The starting design is a 94-residue minibinder that lays its first two helices against bacterial acyl carrier protein. Nothing here is measured in a laboratory: the structures and the effect of every substitution are computed.

Target sequence: MSTQDATAIEKVVIDTLVEIAPDIDPAELEPGVDLRQDLDIDSMDFLNFIIRLHERFAIEIPEEDYPRLSTVDGCVDYIRAKQPA

Starting design: SPREEWLRQLYAVLAFLIREALNARDVDVVIRDLRDIIKVLEKIMEAEDSEVVERFKEQVEELVERAERGELSLEDLQREFLRLVREFEEARRQ

Modelled complex:
Amino acid sequence: MSTQDATAIEKVVIDTLVEIAPDIDPAELEPGVDLRQDLDIDSMDFLNFIIRLHERFAIEIPEEDYPRLSTVDGCVDYIRAKQPA
Amino acid sequence: SPREEWLRQLYAVLAFLIREALNARDVDVVIRDLRDIIKVLEKIMEAEDSEVVERFKEQVEELVERAERGELSLEDLQREFLRLVREFEEARRQ
Repeated sequence: MSTQDATAIEKVVIDTLVEIAPDIDPAELEPGVDLRQDLDIDSMDFLNFIIRLHERFAIEIPEEDYPRLSTVDGCVDYIRAKQPA
Repeated sequence: SPREEWLRQLYAVLAFLIREALNARDVDVVIRDLRDIIKVLEKIMEAEDSEVVERFKEQVEELVERAERGELSLEDLQREFLRLVREFEEARRQ
């Protein structure tokens, strides 16, 4: 149940990231890879990624939470915690 | 308005980058963060005309140049950057 929810969220997160930064090879997007430090995603792409997550998952993402969104795993955990029941 | 919302988002990611730079444990990470900060400040300047933002950008550019020449330890780089941030925040309150 929750594993399937996490897998669905992960797929949307990865798809969103590739849309924003199309030069990313999806094979490089292992769950623990740091988007900023390992993949060098720039701040404007990172901001656009966050905006798209807000739109797709209907969640508010205040700036103090941005560090939690540095990995695909972090995004999945954050979104699961923030989504309405 | 869309412009006001865009500016709010730009200032949000700016705040995030400032904290990332001040908490980084490697000079190269700080320099990358400072370069990203410069990009965000350029976007803010495209959306609003602000002498305070322009001055901060120029100060960060000068700091990056010094750091790239190897003139600053991690501690000194972060200390000087923090001073610039405090000046920027103070200037914006006016």

On binder helix 1, W6, Q9, L10, V13 and F16 cover a largely hydrophobic patch that includes target M44, F46, L47, I51 and Y66. Charged residues lie alongside. Binder R19 pairs with target E63, while binder E20, together with D33 and D36 from helix 2, forms salt bridges with target R36. Each design is compared with the parent sequence, meaning the best design so far, and all substitutions are in the binder.

## Design 1: E20W and R32Q

Both original residues engage target R36: E20 through a salt bridge, and R32 through packing and a hydrogen bond to its backbone, despite their like charges. Predicted affinity decreases sharply, and no reliable binding pose emerges. Losing these polar links may outweigh any relief of charge repulsion, though the two substitutions cannot be judged separately.

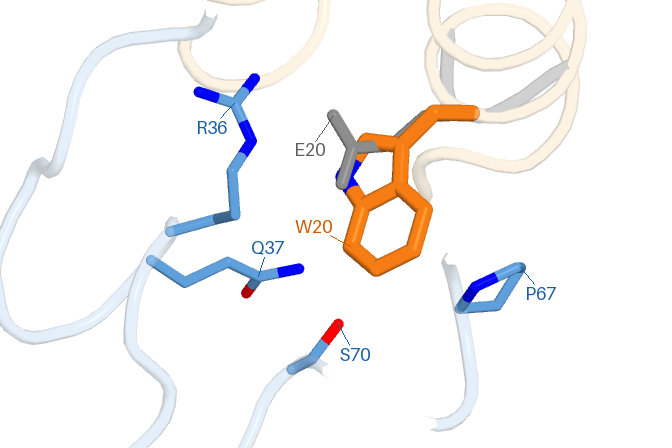
E20W overlaid on the parent's pose, with the old side chain gray, the new one orange and target R36, Q37, P67 and S70 blue. In every panel, a dashed line is a polar contact in that particular model; the description keeps to bonds found in a majority of the models.

## Design 2: D33N, V40T and K43N

Along helix 2, D33 pairs with target R36, V40 grazes target S43 and M44, and K43 rests on that same methionine. Computed binding goes up, and this design becomes the parent sequence.

N33 now hydrogen-bonds to target R36, T40 hydrogen-bonds to target S43, and binder K39, T40 and N43 all lie against target M44. Binder E20 loses its salt bridge, while R32 escapes its close approach to a like charge. Threonine offers a hydroxyl in a valine-sized side chain, which plausibly suits a neighboring serine, but the gain belongs to the three substitutions together.

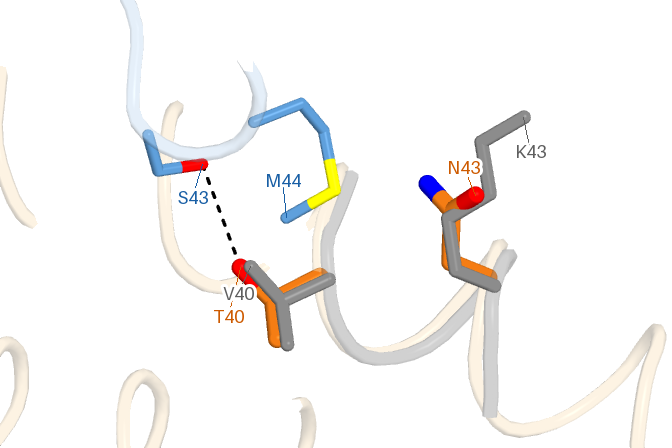
V40T and K43N beside target S43 and M44.

## Design 3: Q9W and R32L

Q9 on helix 1 lies against target L47 and I51. R32 hydrogen-bonds to the backbone of target R36 and now touches target Q37. Replacing both brings a large decrease in predicted affinity and leaves the binder's placement uncertain. Leucine cannot supply arginine's side-chain hydrogen bond, and tryptophan adds considerable bulk, so either could be responsible.

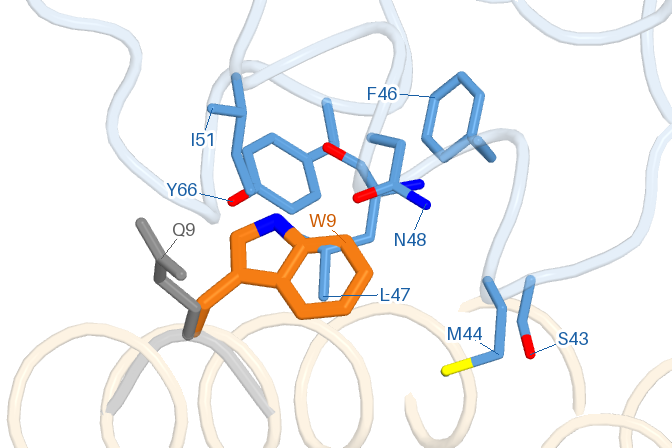
Q9W superimposed on the parent's pose, with target S43, M44, F46, L47, I51 and Y66.

## Design 4: D36Y and K39R

Two helix 2 salt bridges are involved: binder D36 with target R36, and binder K39 with target D42. These binder residues also touch target S43 and M44, respectively. Computed binding goes down steeply, with no dependable pose. Since arginine preserves the positive charge at position 39, removing the acid at position 36 is the likelier cause.

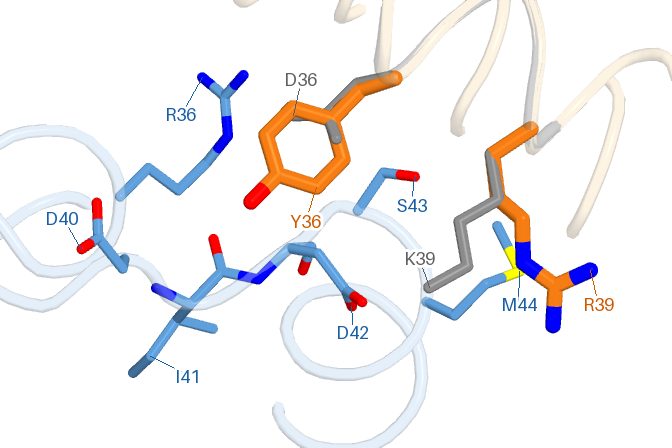
D36Y and K39R laid onto the parent's pose, near target R36, D42, S43 and M44.

## Design 5: Q9W

This time Q9, the neighbor of target L47 and I51, changes alone. Predicted affinity decreases greatly, and the complex cannot be placed with confidence. Q9W by itself is therefore enough to cause a loss like that of design 3. Tryptophan is chemically reasonable beside hydrophobic residues, yet this parent sequence seems unable to accommodate it, and the contacts do not show why.

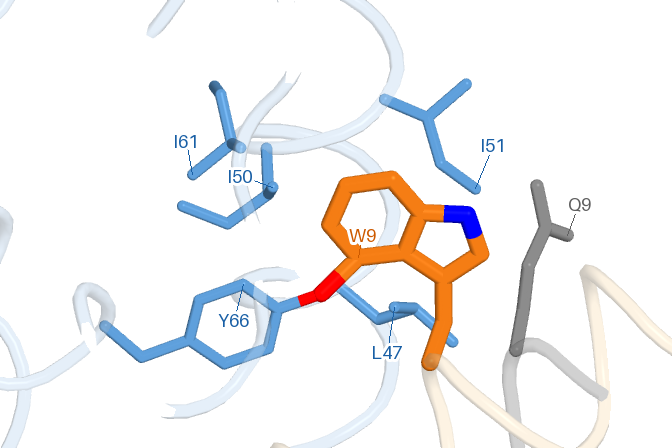
Q9W with target L47, I50, I51, I61 and Y66.

## Design 6: Q9L, R32Y and N43D

These positions span the interface, with Q9 at target L47 and I51, R32 at target R36 and Q37, and N43 at target M44. The combination sends computed binding far down and yields no clear docking arrangement. One possible cost is the new negative charge near target M44 and D42, and another is the removal of the binder's hydrogen-bonding arginine.

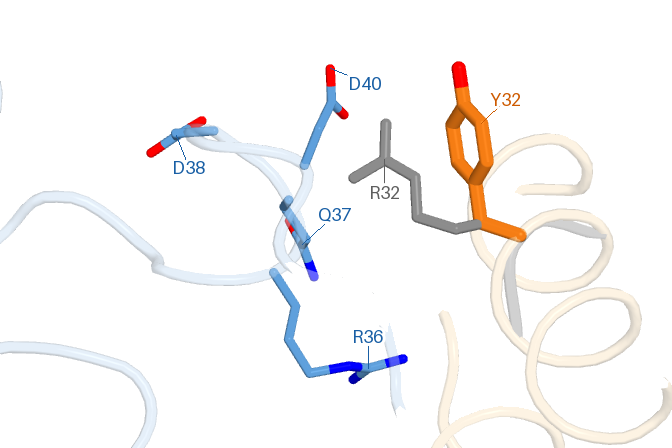
R32Y overlaid on the parent's pose, beside target R36, Q37, D38 and D40.

## Design 7: D36A

Alanine trims away the carboxylate of binder D36, a residue that pairs with target R36 and sits against target S43. The result is a steep decrease in predicted affinity, without a trustworthy pose. A small, helix-friendly residue is unlikely to clash, so the loss probably reflects the missing salt bridge. The same explanation fits design 4.

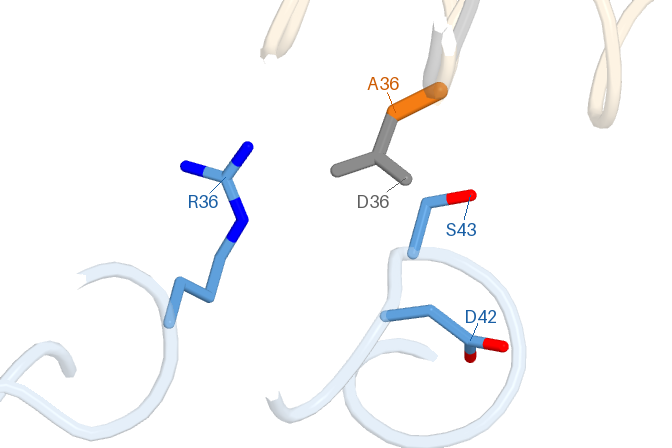
D36A placed on the parent's pose, with target R36, D42 and S43.

## Design 8: A12S, D36Y and K39M

A12 only brushes target E63 and Y66, whereas D36 and K39 hold the salt bridges to target R36 and D42. Computed binding goes down by a wide margin, and the pose is unresolved. Neither charge pair can form with these side chains. Given design 7, the loss of binder D36 could suffice, so little can be inferred about the other two substitutions.

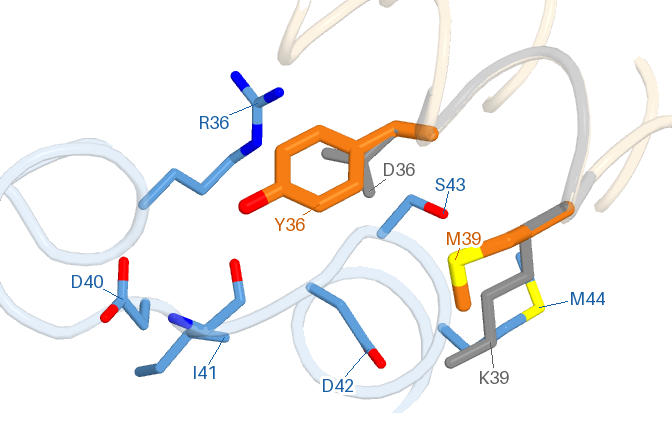
D36Y and K39M superimposed on the parent's pose, near target R36, D42, S43 and M44.

## Design 9: V13R and K39I

V13 sits against target L47 and Y66, and K39 reaches target D42 and M44. With both replaced, predicted affinity decreases heavily and no convincing complex forms. Arginine at position 13 would push a charge into hydrophobic surroundings, which is usually costly, although the accompanying loss of lysine prevents a firm assignment.

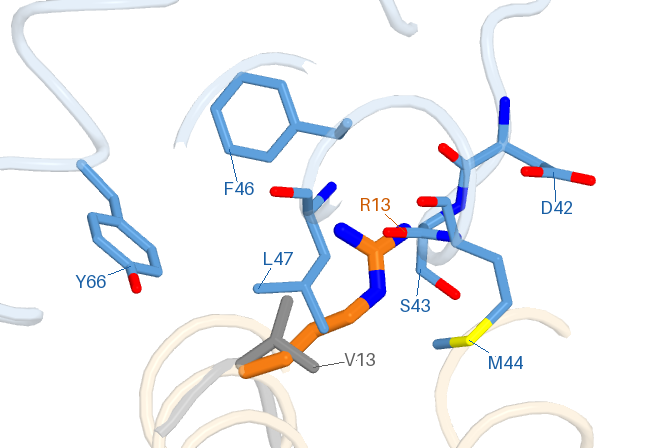
V13R laid onto the parent's pose, among target S43, M44, F46, L47 and Y66.

## Design 10: R19N and V29Q

R19 on helix 1 forms a salt bridge with target E63, while V29 on helix 2 just reaches target Q37. Computed binding goes down, though less severely than in the earlier losses.

N19 has no lasting target contact, and Q29 remains as marginal as the valine. Binder V13, R32 and T40 also lose their packing against target Y66, Q37 and M44, respectively. This suggests that the salt bridge helps seat the wider interface.

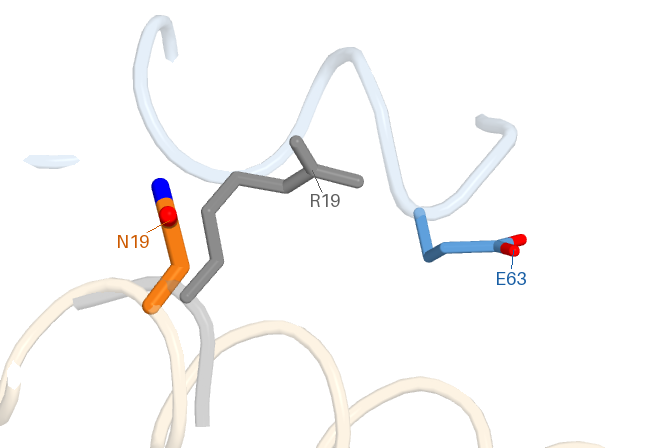
R19N and target E63.

## Design 11: W6M and F16R

W6 leans on target L47. F16 nestles among target R36, F46, E63, Y66 and P67, and its backbone hydrogen-bonds to that glutamate. Predicted affinity decreases drastically, leaving no well-defined pose. Two aromatic side chains disappear at once, and arginine at position 16 would probably be both poorly solvated and repelled by target R36.

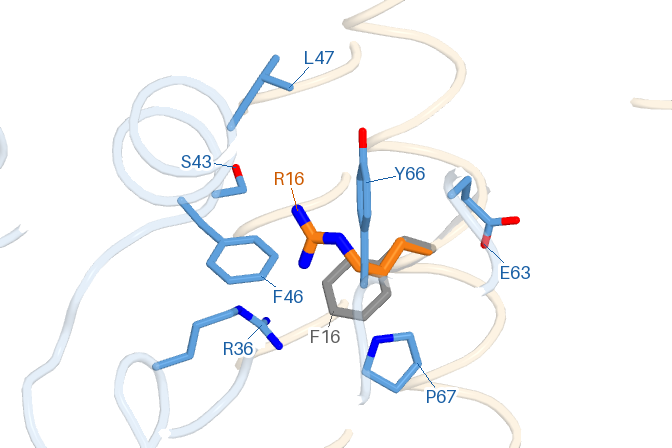
F16R overlaid on the parent's pose, with target R36, F46, E63, Y66 and P67.

## Design 12: F16W

Here position 16 stays aromatic but grows within the pocket lined by target R36, F46, E63, Y66 and P67. Computed binding goes down sharply. W16 keeps most of these neighbors but loses the contacts with target E63. Elsewhere, binder V13 and T40 come away from target Y66 and M44, although binder D36 gains a hydrogen bond to the backbone of target S43. The larger ring may shift how the helices sit.

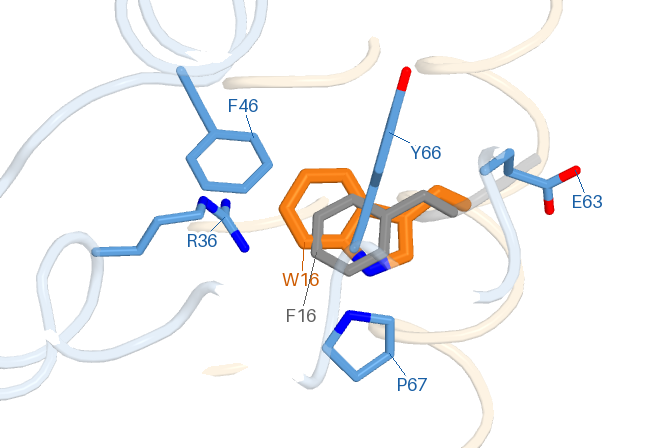
F16W among target R36, F46, E63, Y66 and P67.

## Design 13: W6R and V13F

W6 and V13, two turns apart on helix 1, both touch target L47, and V13 also meets target Y66. Predicted affinity increases greatly, and both substitutions pass into the parent sequence.

F13 reaches target S43, M44, F46, L47 and Y66, while R6 hydrogen-bonds to target N48. The gain comes even though binder Q9 parts from target L47, and binder L17 and T40 lose their links to target S43. Phenylalanine probably fills hydrophobic space that valine leaves open, but neither substitution is tested alone.

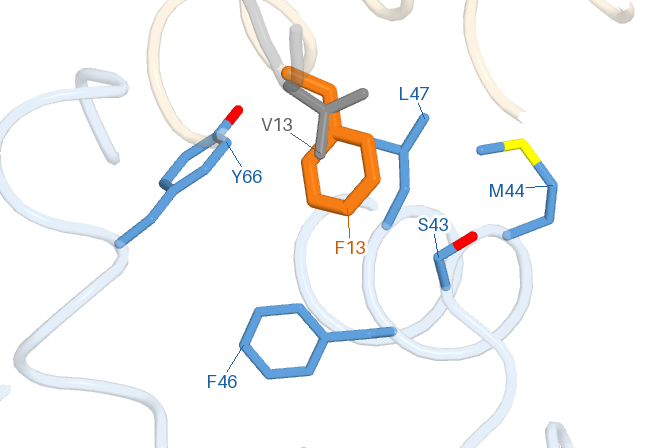
V13F with target S43, M44, F46, L47 and Y66.

## Design 14: A12V and F16W

In the new parent sequence, A12 rests against target E63, and F16 still occupies the pocket of target R36, F46, Y66 and P67. Enlarging both makes computed binding go down substantially. V12 and W16 retain those neighbors, so the contacts offer little explanation. Taken with design 12, the result suggests that tryptophan fits this pocket less well than phenylalanine, even while touching the same residues.

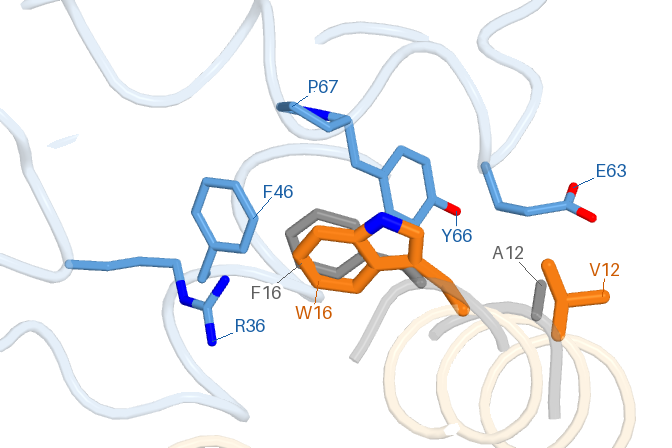
F16W and A12V beside target R36, F46, E63, Y66 and P67.

## Design 15: Q9W

Q9, which now touches only target I51, is again exchanged for tryptophan. Predicted affinity increases, and W9 is carried forward.

The indole ring spreads across target L47, I50, I51 and H54. Binder E20 regains its salt bridge with target R36, while R6 loses its hydrogen bond to target N48 and L10 loosens from target M44. The same substitution is very damaging in design 5, and only W6R and V13F distinguish the two backgrounds. Perhaps removing W6 frees room for a tryptophan one turn away, or F13 seats the helix differently. A substitution's value can reverse when its neighbors change.

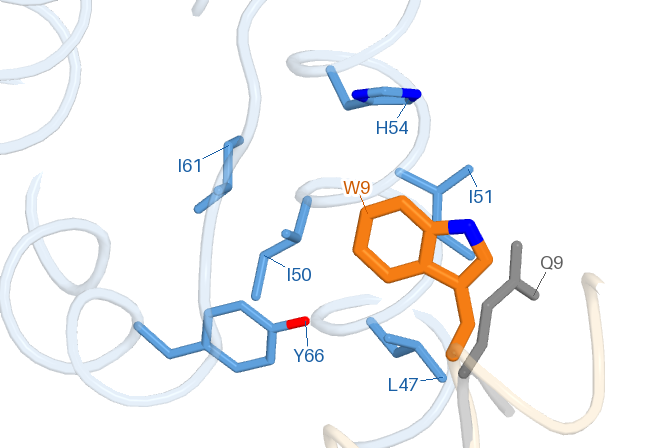
Q9W with target L47, I50, I51, H54, I61 and Y66.

## Design 16: F16D

Aspartate replaces the ring that lies against target R36, F46, Y66 and P67. Computed binding goes far down, and the binder finds no reliable position. An acid could in principle pair with target R36, but it is small and costly to bury. With the arginine and tryptophan variants, this points to a pocket that prefers a nonpolar ring of phenylalanine's size.

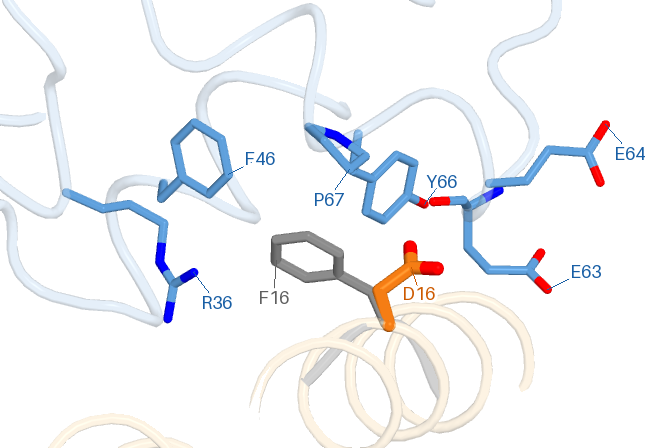
F16D placed on the parent's pose, near target R36, F46, E63, Y66 and P67.

## Design 17: W9R and L84M

W9 covers target L47, I50, I51 and H54, whereas L84 on helix 4 makes no consistent contact with the target. A large decrease in predicted affinity follows. R9 touches only target I51, binder E20 loses its salt bridge, and M84 stays out of the interface. Reduced hydrophobic coverage at position 9 is the probable cause, though an effect of L84M on the fold cannot be excluded.

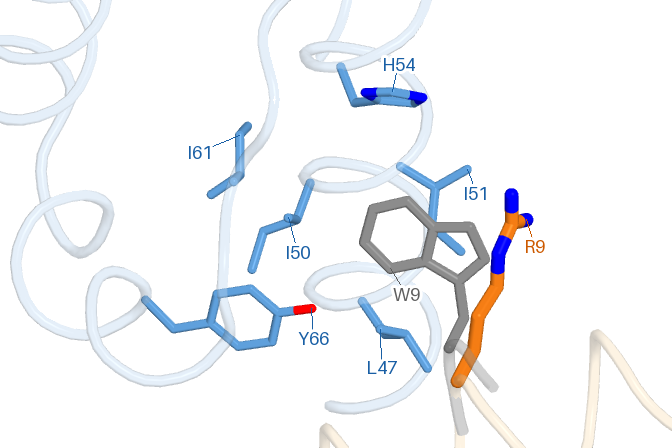
W9R beside target L47, I50, I51, H54, I61 and Y66.

## Design 18: L10G and L17I

These helix 1 leucines make only glancing contacts, L10 with target M44 and L47, and L17 with target R36. Computed binding goes down steeply. Neither new residue keeps a stable target contact, while binder D36 gains a hydrogen bond to target S43. Such small contact changes hardly explain the loss. Glycine, and to a lesser degree the branched isoleucine, favor helices less than leucine does, so the helix carrying the aromatic residues may be less well supported.

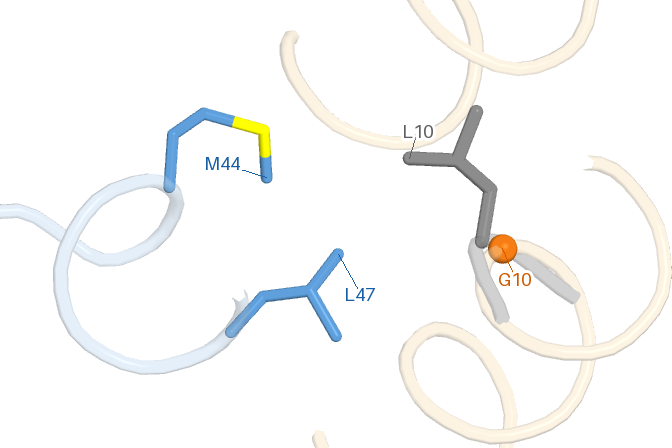
L10G with target M44 and L47.

## Design 19: K39H

K39 forms a salt bridge with target D42 and lies along target M44. Predicted affinity is essentially unchanged, and the parent sequence keeps its lysine. H39 preserves the methionine contact without the salt bridge, and binder L10 settles back against target M44. This charge pair appears dispensable, at least when the packing is maintained.

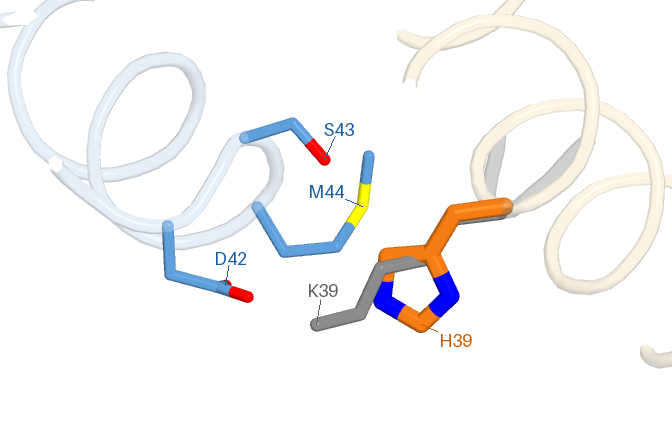
K39H near target D42, S43 and M44.

## The resulting binder

The best design overall is design 15, which carries W6R, Q9W, V13F, D33N, V40T and K43N. Its predicted affinity is far higher than that of the starting design, and its interface is modelled with confidence.

Final sequence: SPREERLRWLYAFLAFLIREALNARDVDVVIRNLRDIIKTLENIMEAEDSEVVERFKEQVEELVERAERGELSLEDLQREFLRLVREFEEARRQ

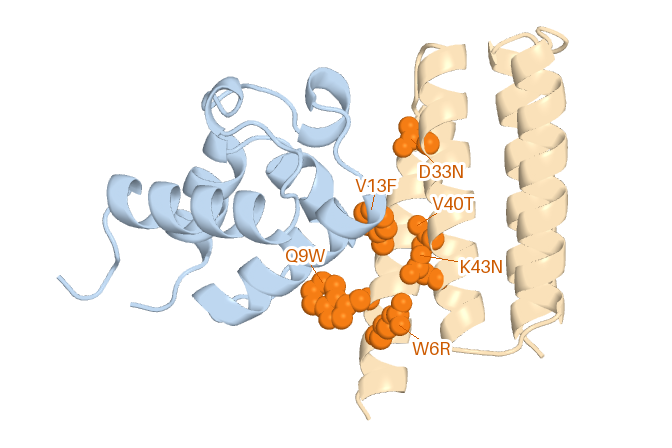
The whole final complex, with the target pale blue, the binder pale orange and the side chains that differ from the start as orange spheres.

Against this target, the predictions favor a stripe of aromatic residues on binder helix 1. F16 fits the pocket of target R36, F46, Y66 and P67, F13 covers the center around target M44, F46 and L47, and W9 extends toward target I50, I51 and H54. That tryptophan is favored only once R6 and F13 are in place.

Around the stripe, they favor complementary polar residues, especially an acid at binder position 36 to meet target R36, and probably an arginine at position 19 for target E63. Binder E20 and N33 also engage target R36, while T40 and N43 lie against target M44. Binder position 39 accepts lysine or histidine, and R32 is worth retaining, although it is never changed alone.

The predictions argue against a charge at binder positions 9, 13 or 16, a larger ring at position 16, and removal of the acid at position 36. They also counsel keeping L10 and L17, which scarcely touch the target but may support the helix that presents the aromatic stripe.